Substitutions in a nanobody against a YabP/YqfC family sporulation protein

The target sequence comes from a clostridial YabP/YqfC family sporulation protein: MGEKTDKVRFGLTGGTIRTEILGSRRLILEGCDGIVEYGAEEIGFRCGRQQVWVKGKNLQLVRVEEDSAVLTGKIEEVAYR

The starting nanobody, numbered sequentially like the target, is: QVQLVESGGGLVQAGGSLRLSCAASGSLDDYILVGWYRQAPGKQRELVAAIIARILTKYADSVKGRFTISRGNAKNTVYLQMNSLSVEDTAVYYCAAGRGAPFKVSGLIDTVSYWGQGTQVTVSS

Predicted starting complex, target first:
């Protein structure tokens, strides 16, 4: 039982993607390269061949850097697609 | 579809200023990326300045502090104010609109859906 869990990494990081959620009001996303959808209730990010989708309320991007973004709002769901 | 038409390019002496305008045939609020790119002879087209998600601005390092992107009161207009111009700013400047936006300044044009025809800016020493 413990040996199988030793091979599983937890969190939203799949290879190069890192997602940090701070107090359900701020999300830091690293390892992505662009934005494919933007709205107050849903933001989609392109991360190579994968996408990260954030659902919530009053979502707003506050920073976009070379491979990272920071958003604020009420974070309700983060989906790895 | 949207058509984009640039204006305001021309010849200016180093240290001078120009204001570029881009008129769209429809609302730019439907696009995540609205901005300006430029292409100098022999170089790849590069992002100069963009408004992302209607409120977040991004600038190339080489123009930060000198150029300002803004939207007009009408939803179909975007501007680029260029101050303290140098010969390295000589290029064709393109208005662009995209349904996505790259994070990297160099990462580009893959998300641009519509381009203007370009306006030449030439800075003389």

However plausible they seem, the structures and binding effects described here are computed, not measured.

The first candidate carries I52W, in the nanobody's CDR2 loop, where Ile52 only grazes the target's Ile35. Would you expect it to destabilise the complex? Yes, the complex is likely destabilised. The candidate cannot be placed reliably on the target, perhaps because tryptophan needs too much room. The starting design remains the parent, the best so far and the basis for the next candidate.

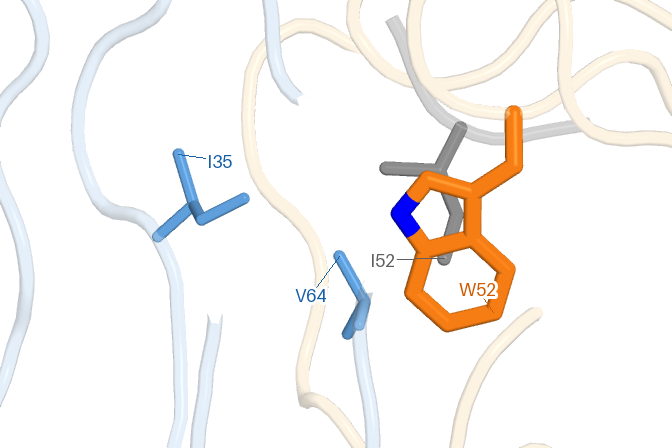
I52W beside target Ile35 and Val64, with the old side chain gray, the new one orange and target residues blue. Throughout, dashed lines are the polar contacts of just the one model drawn; the text goes by what most predictions agree on, which may be fewer bonds.

F103Q changes CDR3, where Phe103 nestles against target Cys32 to Ile35, Phe45, Val64 and Glu66 to Ala69, its backbone hydrogen-bonded to that of Asp33. Does the substitution improve recognition? No, predicted recognition worsens sharply. No clear pose emerges, and polar glutamine is probably a poor match for this partly hydrophobic pocket.

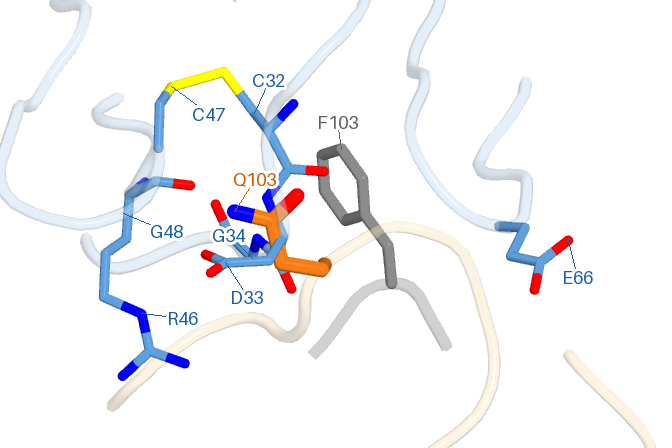
F103Q laid onto the parent's pose, with target Cys32, Asp33, Gly34 and Glu66.

L56W and F103S alter both a leucine resting on target Leu61 and the pocket phenylalanine. Is binding increased, decreased or unchanged? Greatly decreased, the prediction says, and the pose is uncertain. Serine would leave much of the pocket empty, though the tryptophan may share the blame.

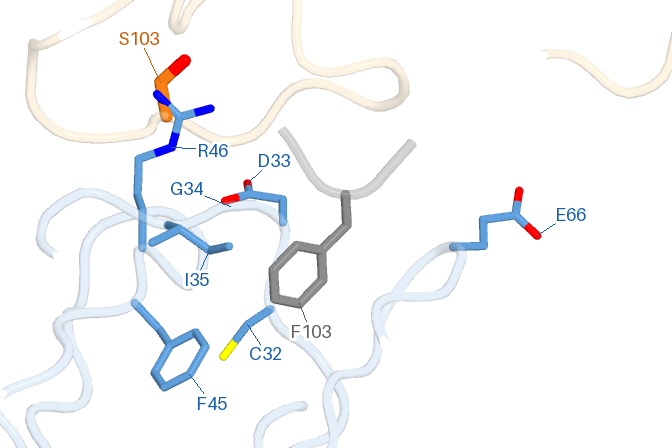
F103S laid onto the parent's pose, with target Cys32, Ile35 and Phe45.

I52W returns alongside F103G, replacing two side chains that meet target Ile35, the first only faintly. Does this candidate lose affinity? Yes, a large loss is predicted, with no dependable pose. Glycine has no side chain to bury and may loosen CDR3, compounding a substitution already unfavorable alone.

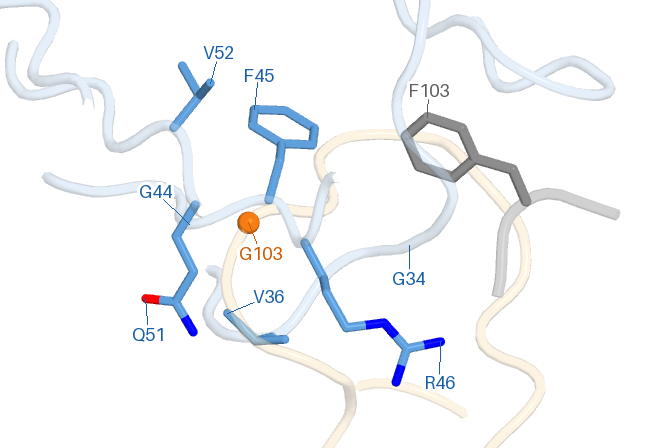
F103G laid onto the parent's pose, with target Gly34, Phe45 and Arg46.

F103W offers a larger aromatic ring where phenylalanine meets target Phe45 and Val64. Would you expect it to destabilise the complex? Yes, stability likely falls, though less than with glutamine. The binding geometry is unresolved, but tryptophan plausibly keeps some hydrophobic character while fitting the pocket badly.

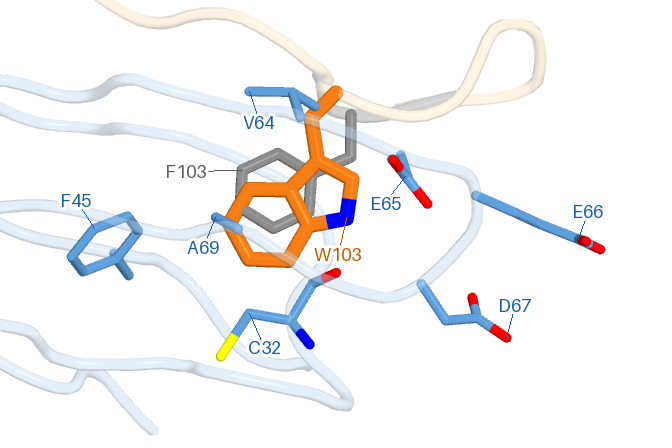
F103W with target Cys32, Phe45, Val64 and Ala69.

F103H puts a smaller ring into that same target pocket. Does it confer better recognition? No, modelled recognition is much worse, and no convincing pose appears. Histidine is considerably more polar than phenylalanine, which suggests that a flat ring alone is not enough.

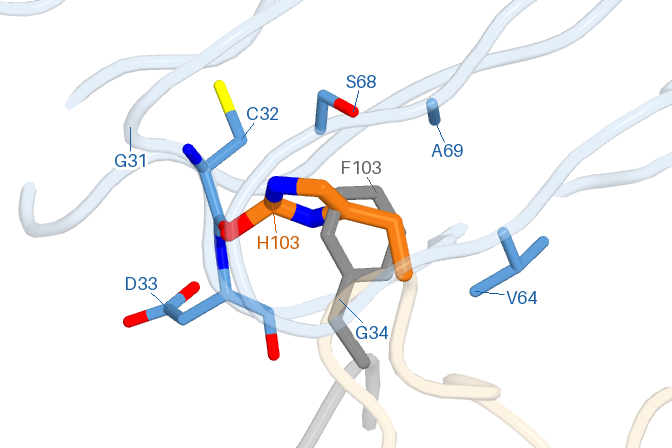
F103H with target Cys32, Asp33, Val64 and Ala69.

G100F replaces a CDR3 glycine that skims target Ile35 and Val36, while F103D replaces the pocket ring. Does binding rise, fall or hold? It is predicted to fall steeply, leaving no trustworthy pose. Burying aspartate's charge would be costly, although the two substitutions cannot be judged separately.

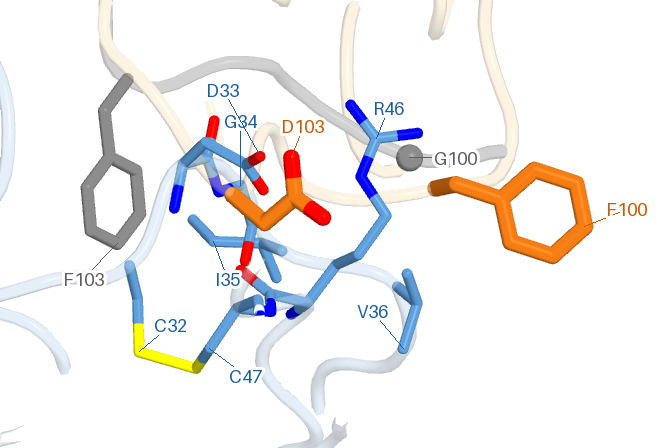
G100F and F103D laid onto the parent's pose, with target Asp33, Ile35 and Val36.

A53I enlarges a CDR2 alanine lying against target Tyr38, and F103K swaps the pocket ring for lysine. Is affinity lost? Yes, computed affinity drops heavily. The new contacts are uncertain, but the pocket probably disfavors a positive charge, and isoleucine may add crowding.

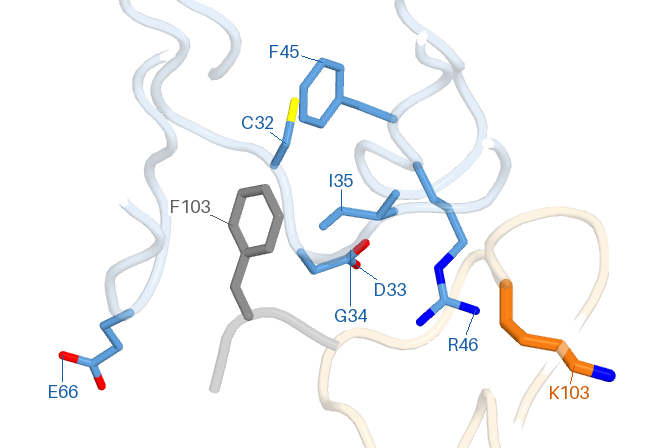
F103K laid onto the parent's pose, with target Asp33, Phe45 and Glu66.

G100T gives a side chain to the glycine just within reach of target Ile35 and Val36. Would you expect a less stable complex? No, the complex is likely stabilised, and this candidate becomes the parent. Thr100 packs against Val36, although the binder's Ile55 eases away from target Gln60. Threonine may help by covering the valine and restricting the loop's flexibility.

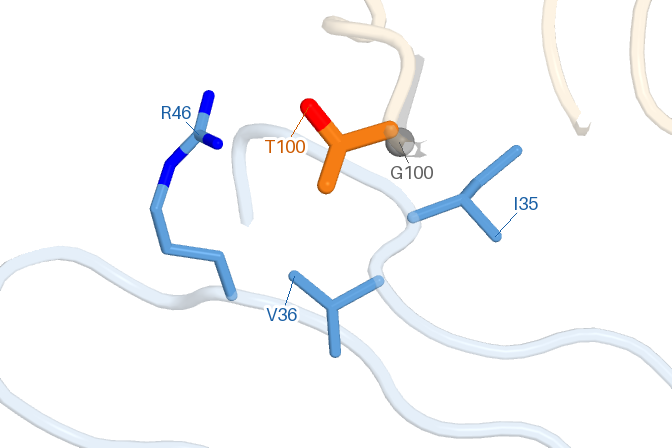
G100T with target Ile35, Val36 and Arg46.

K104S shortens a CDR3 lysine that lies along target Glu66. Does recognition improve? No, it is predicted to worsen. Serine hardly reaches Glu66, and the binder's Leu56 loses its packing with target Leu61. Lysine's length and positive charge probably both suit the acidic neighbour.

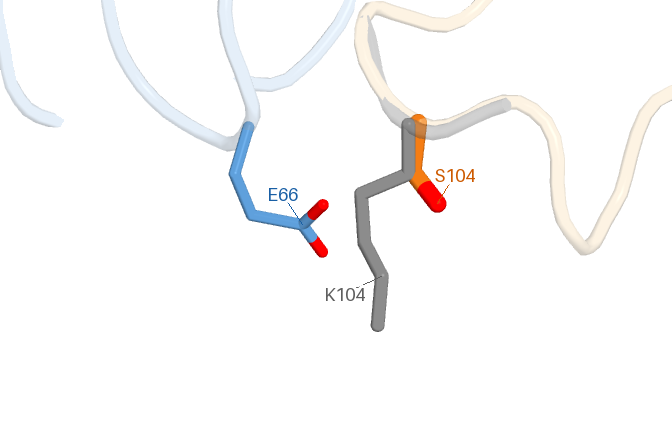
K104S with target Glu66.

L56I reshapes a leucine contacting target Leu61, Val62 and Val64, while P102A replaces a CDR3 proline that brushes target Asp33, Gly34 and Arg46. Is binding increased, decreased or unchanged? Predicted binding is greatly increased, and both substitutions pass into the parent. Ile56 keeps leucine's partners and adds target Arg63, the binder's Ala53 now reaches Leu61, and Ala102 stays at the fringe. CDR2 may sit more snugly, or CDR3 may relax without proline, but neither substitution can claim the gain alone.

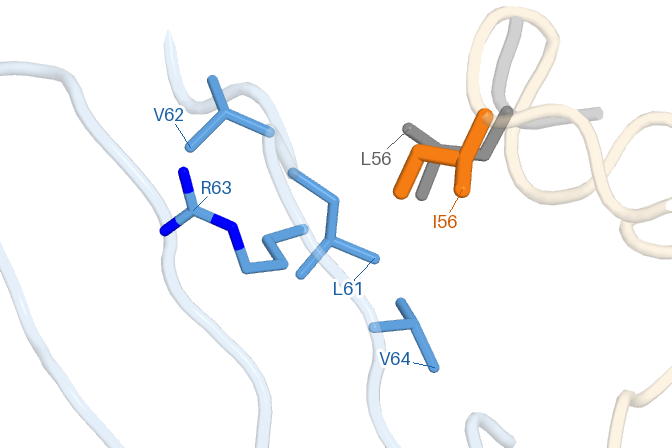
L56I with target Leu61, Val62, Arg63 and Val64.

I55S replaces a CDR2 isoleucine now making only glancing contact with target Gln60 and Leu61. Does this candidate lose affinity? No, it gains predicted affinity and becomes the parent. Serine touches the same residues just as lightly, so the contacts do not explain the gain. A small polar group may simply suit this edge of the interface.

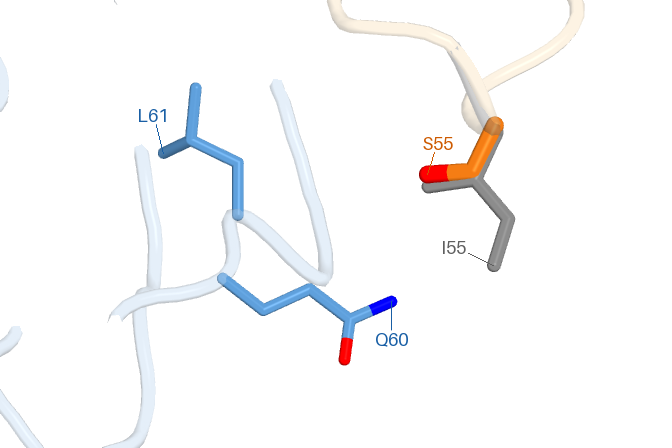
I55S with target Gln60 and Leu61.

I52Y and F103W enlarge both the isoleucine near target Ile35 and the ring in the pocket. Would you expect them to destabilise the complex? Yes, it is likely destabilised severely, and no reliable pose is found. Excess bulk is a reasonable guess, since tryptophan alone was unfavorable at each position.

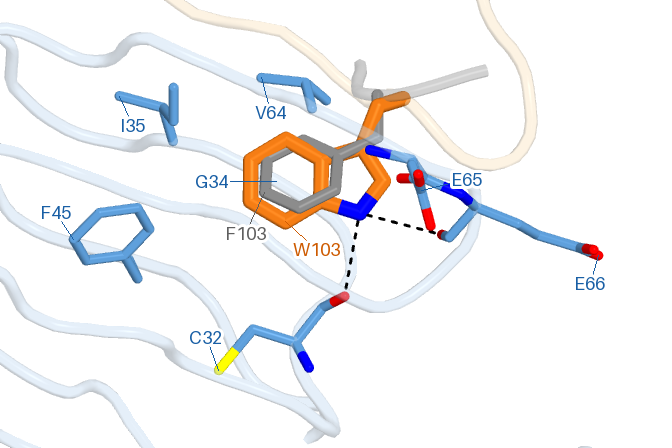
F103W with target Cys32, Ile35, Phe45 and Val64.

S55P changes the serine bordering target Gln60 and Leu61, and K104S removes the lysine on target Glu66. Does the pair improve recognition? No, computed recognition worsens. Pro55 remains peripheral and Ser104 nearly loses Glu66, although the binder's Arg54 gains a backbone hydrogen bond with target Tyr38. Losing the lysine could account for the decline, as K104S hurt on its own, so proline's effect is unclear.

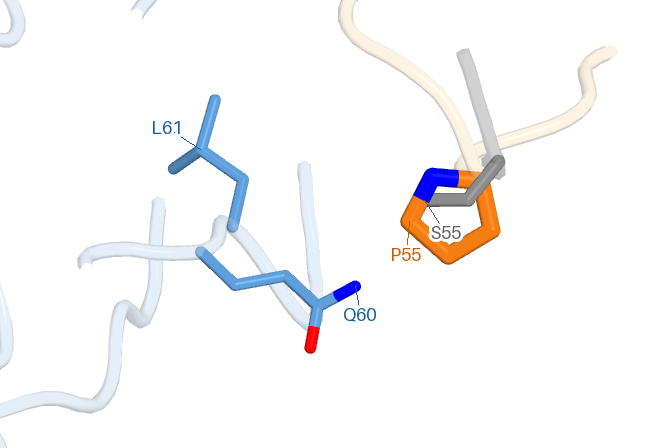
S55P with target Gln60 and Leu61.

I32L alters a CDR1 isoleucine lying across target Ile35 to Tyr38, while K104D reverses the charge beside target Glu66. Is binding stronger, weaker or the same? It is predicted to be far weaker. Leu32 keeps the same partners, while Asp104 brings a negative charge close to Glu66. Repulsion is the likelier cause, though leucine's shape may contribute.

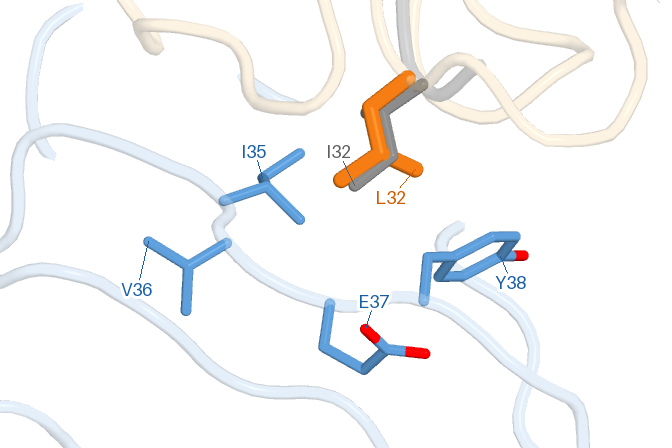
I32L with target Ile35, Val36, Glu37 and Tyr38.

K58Q replaces a CDR2 lysine hydrogen-bonded to the backbone of target Val64, and A102L enlarges an alanine loosely adjoining target Asp33, Gly34 and Arg46. Does the candidate lose affinity? Yes, the expected loss is large. Gln58 fails to keep the hydrogen bond, and Leu102 gains no real packing. The missing bond may matter most, but its effect is not isolated.

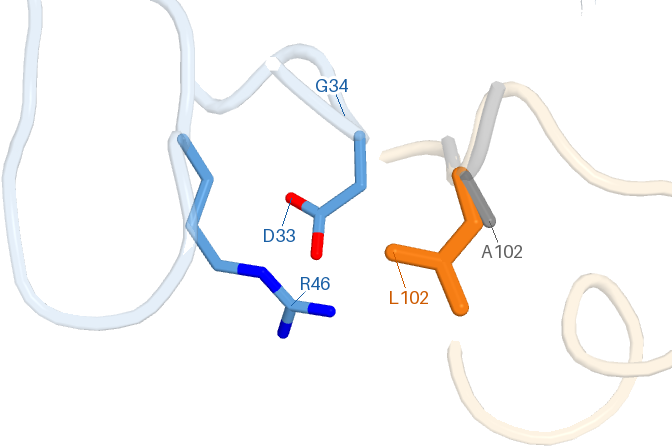
A102L with target Asp33, Gly34 and Arg46.

A53F puts a ring where alanine tucks against target Tyr38 and Leu61. Would you expect it to destabilise the complex? Yes, the predicted complex is far less stable. Phe53 adds contacts with target Ile35 and Val64, but the binder's Ile32 loses its packing on Ile35 and Glu37, as does its Thr100 on Val36. The ring seems to wedge the neighbouring loops away from the target.

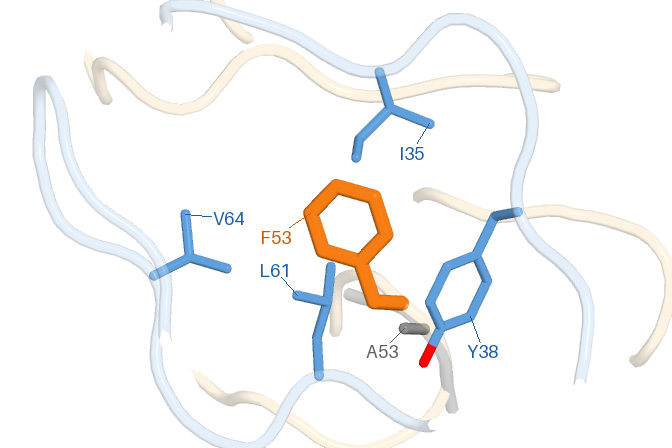
A53F with the parent laid onto the new pose, showing target Ile35, Tyr38, Leu61 and Val64.

The best design of the series carries I55S, L56I, G100T and P102A. Its interface is modelled with confidence, and it is predicted to bind far better than the starting nanobody.

Its sequence is: QVQLVESGGGLVQAGGSLRLSCAASGSLDDYILVGWYRQAPGKQRELVAAIIARSITKYADSVKGRFTISRGNAKNTVYLQMNSLSVEDTAVYYCAAGRTAAFKVSGLIDTVSYWGQGTQVTVSS

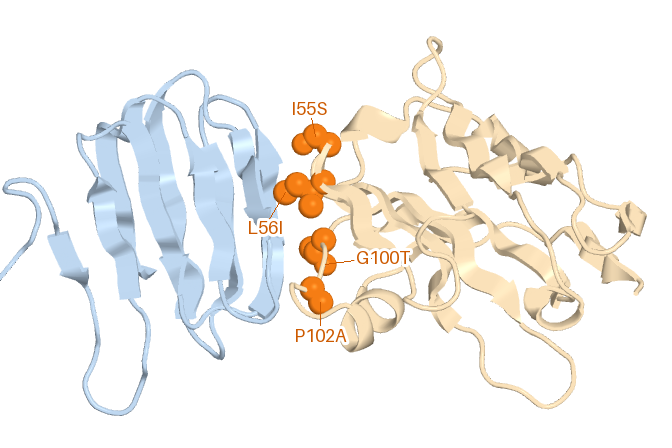
The final complex, with the target pale blue, the binder pale orange and side chains that differ from the start as orange spheres.

Against this target, the predictions favor phenylalanine at binder position 103, filling the pocket around target Ile35, Phe45 and Val64. Backbone hydrogen bonds from the binder's Ala101 and Phe103 to target Ile35 and Asp33 hold CDR3 along a strand. On either side, they favor a compact threonine at 100 against target Val36 and a long, positive lysine at 104 beside target Glu66.

In the other loops, the favored binder lays the branched hydrophobic side chains of Ile32 and Ile56 on two target strands, Ile35 to Tyr38 and Leu61 to Val64, with its Lys58 reaching the backbone of Val64. Positions 53, 55 and 102 stay small, though the evidence for 32, 56, 58 and 102 comes only from paired substitutions. The predictions argue against polar, charged or oversized replacements for Phe103, a short or acidic residue at 104, and bulky aromatics at 52 or 53, even when the bulk brings new contacts.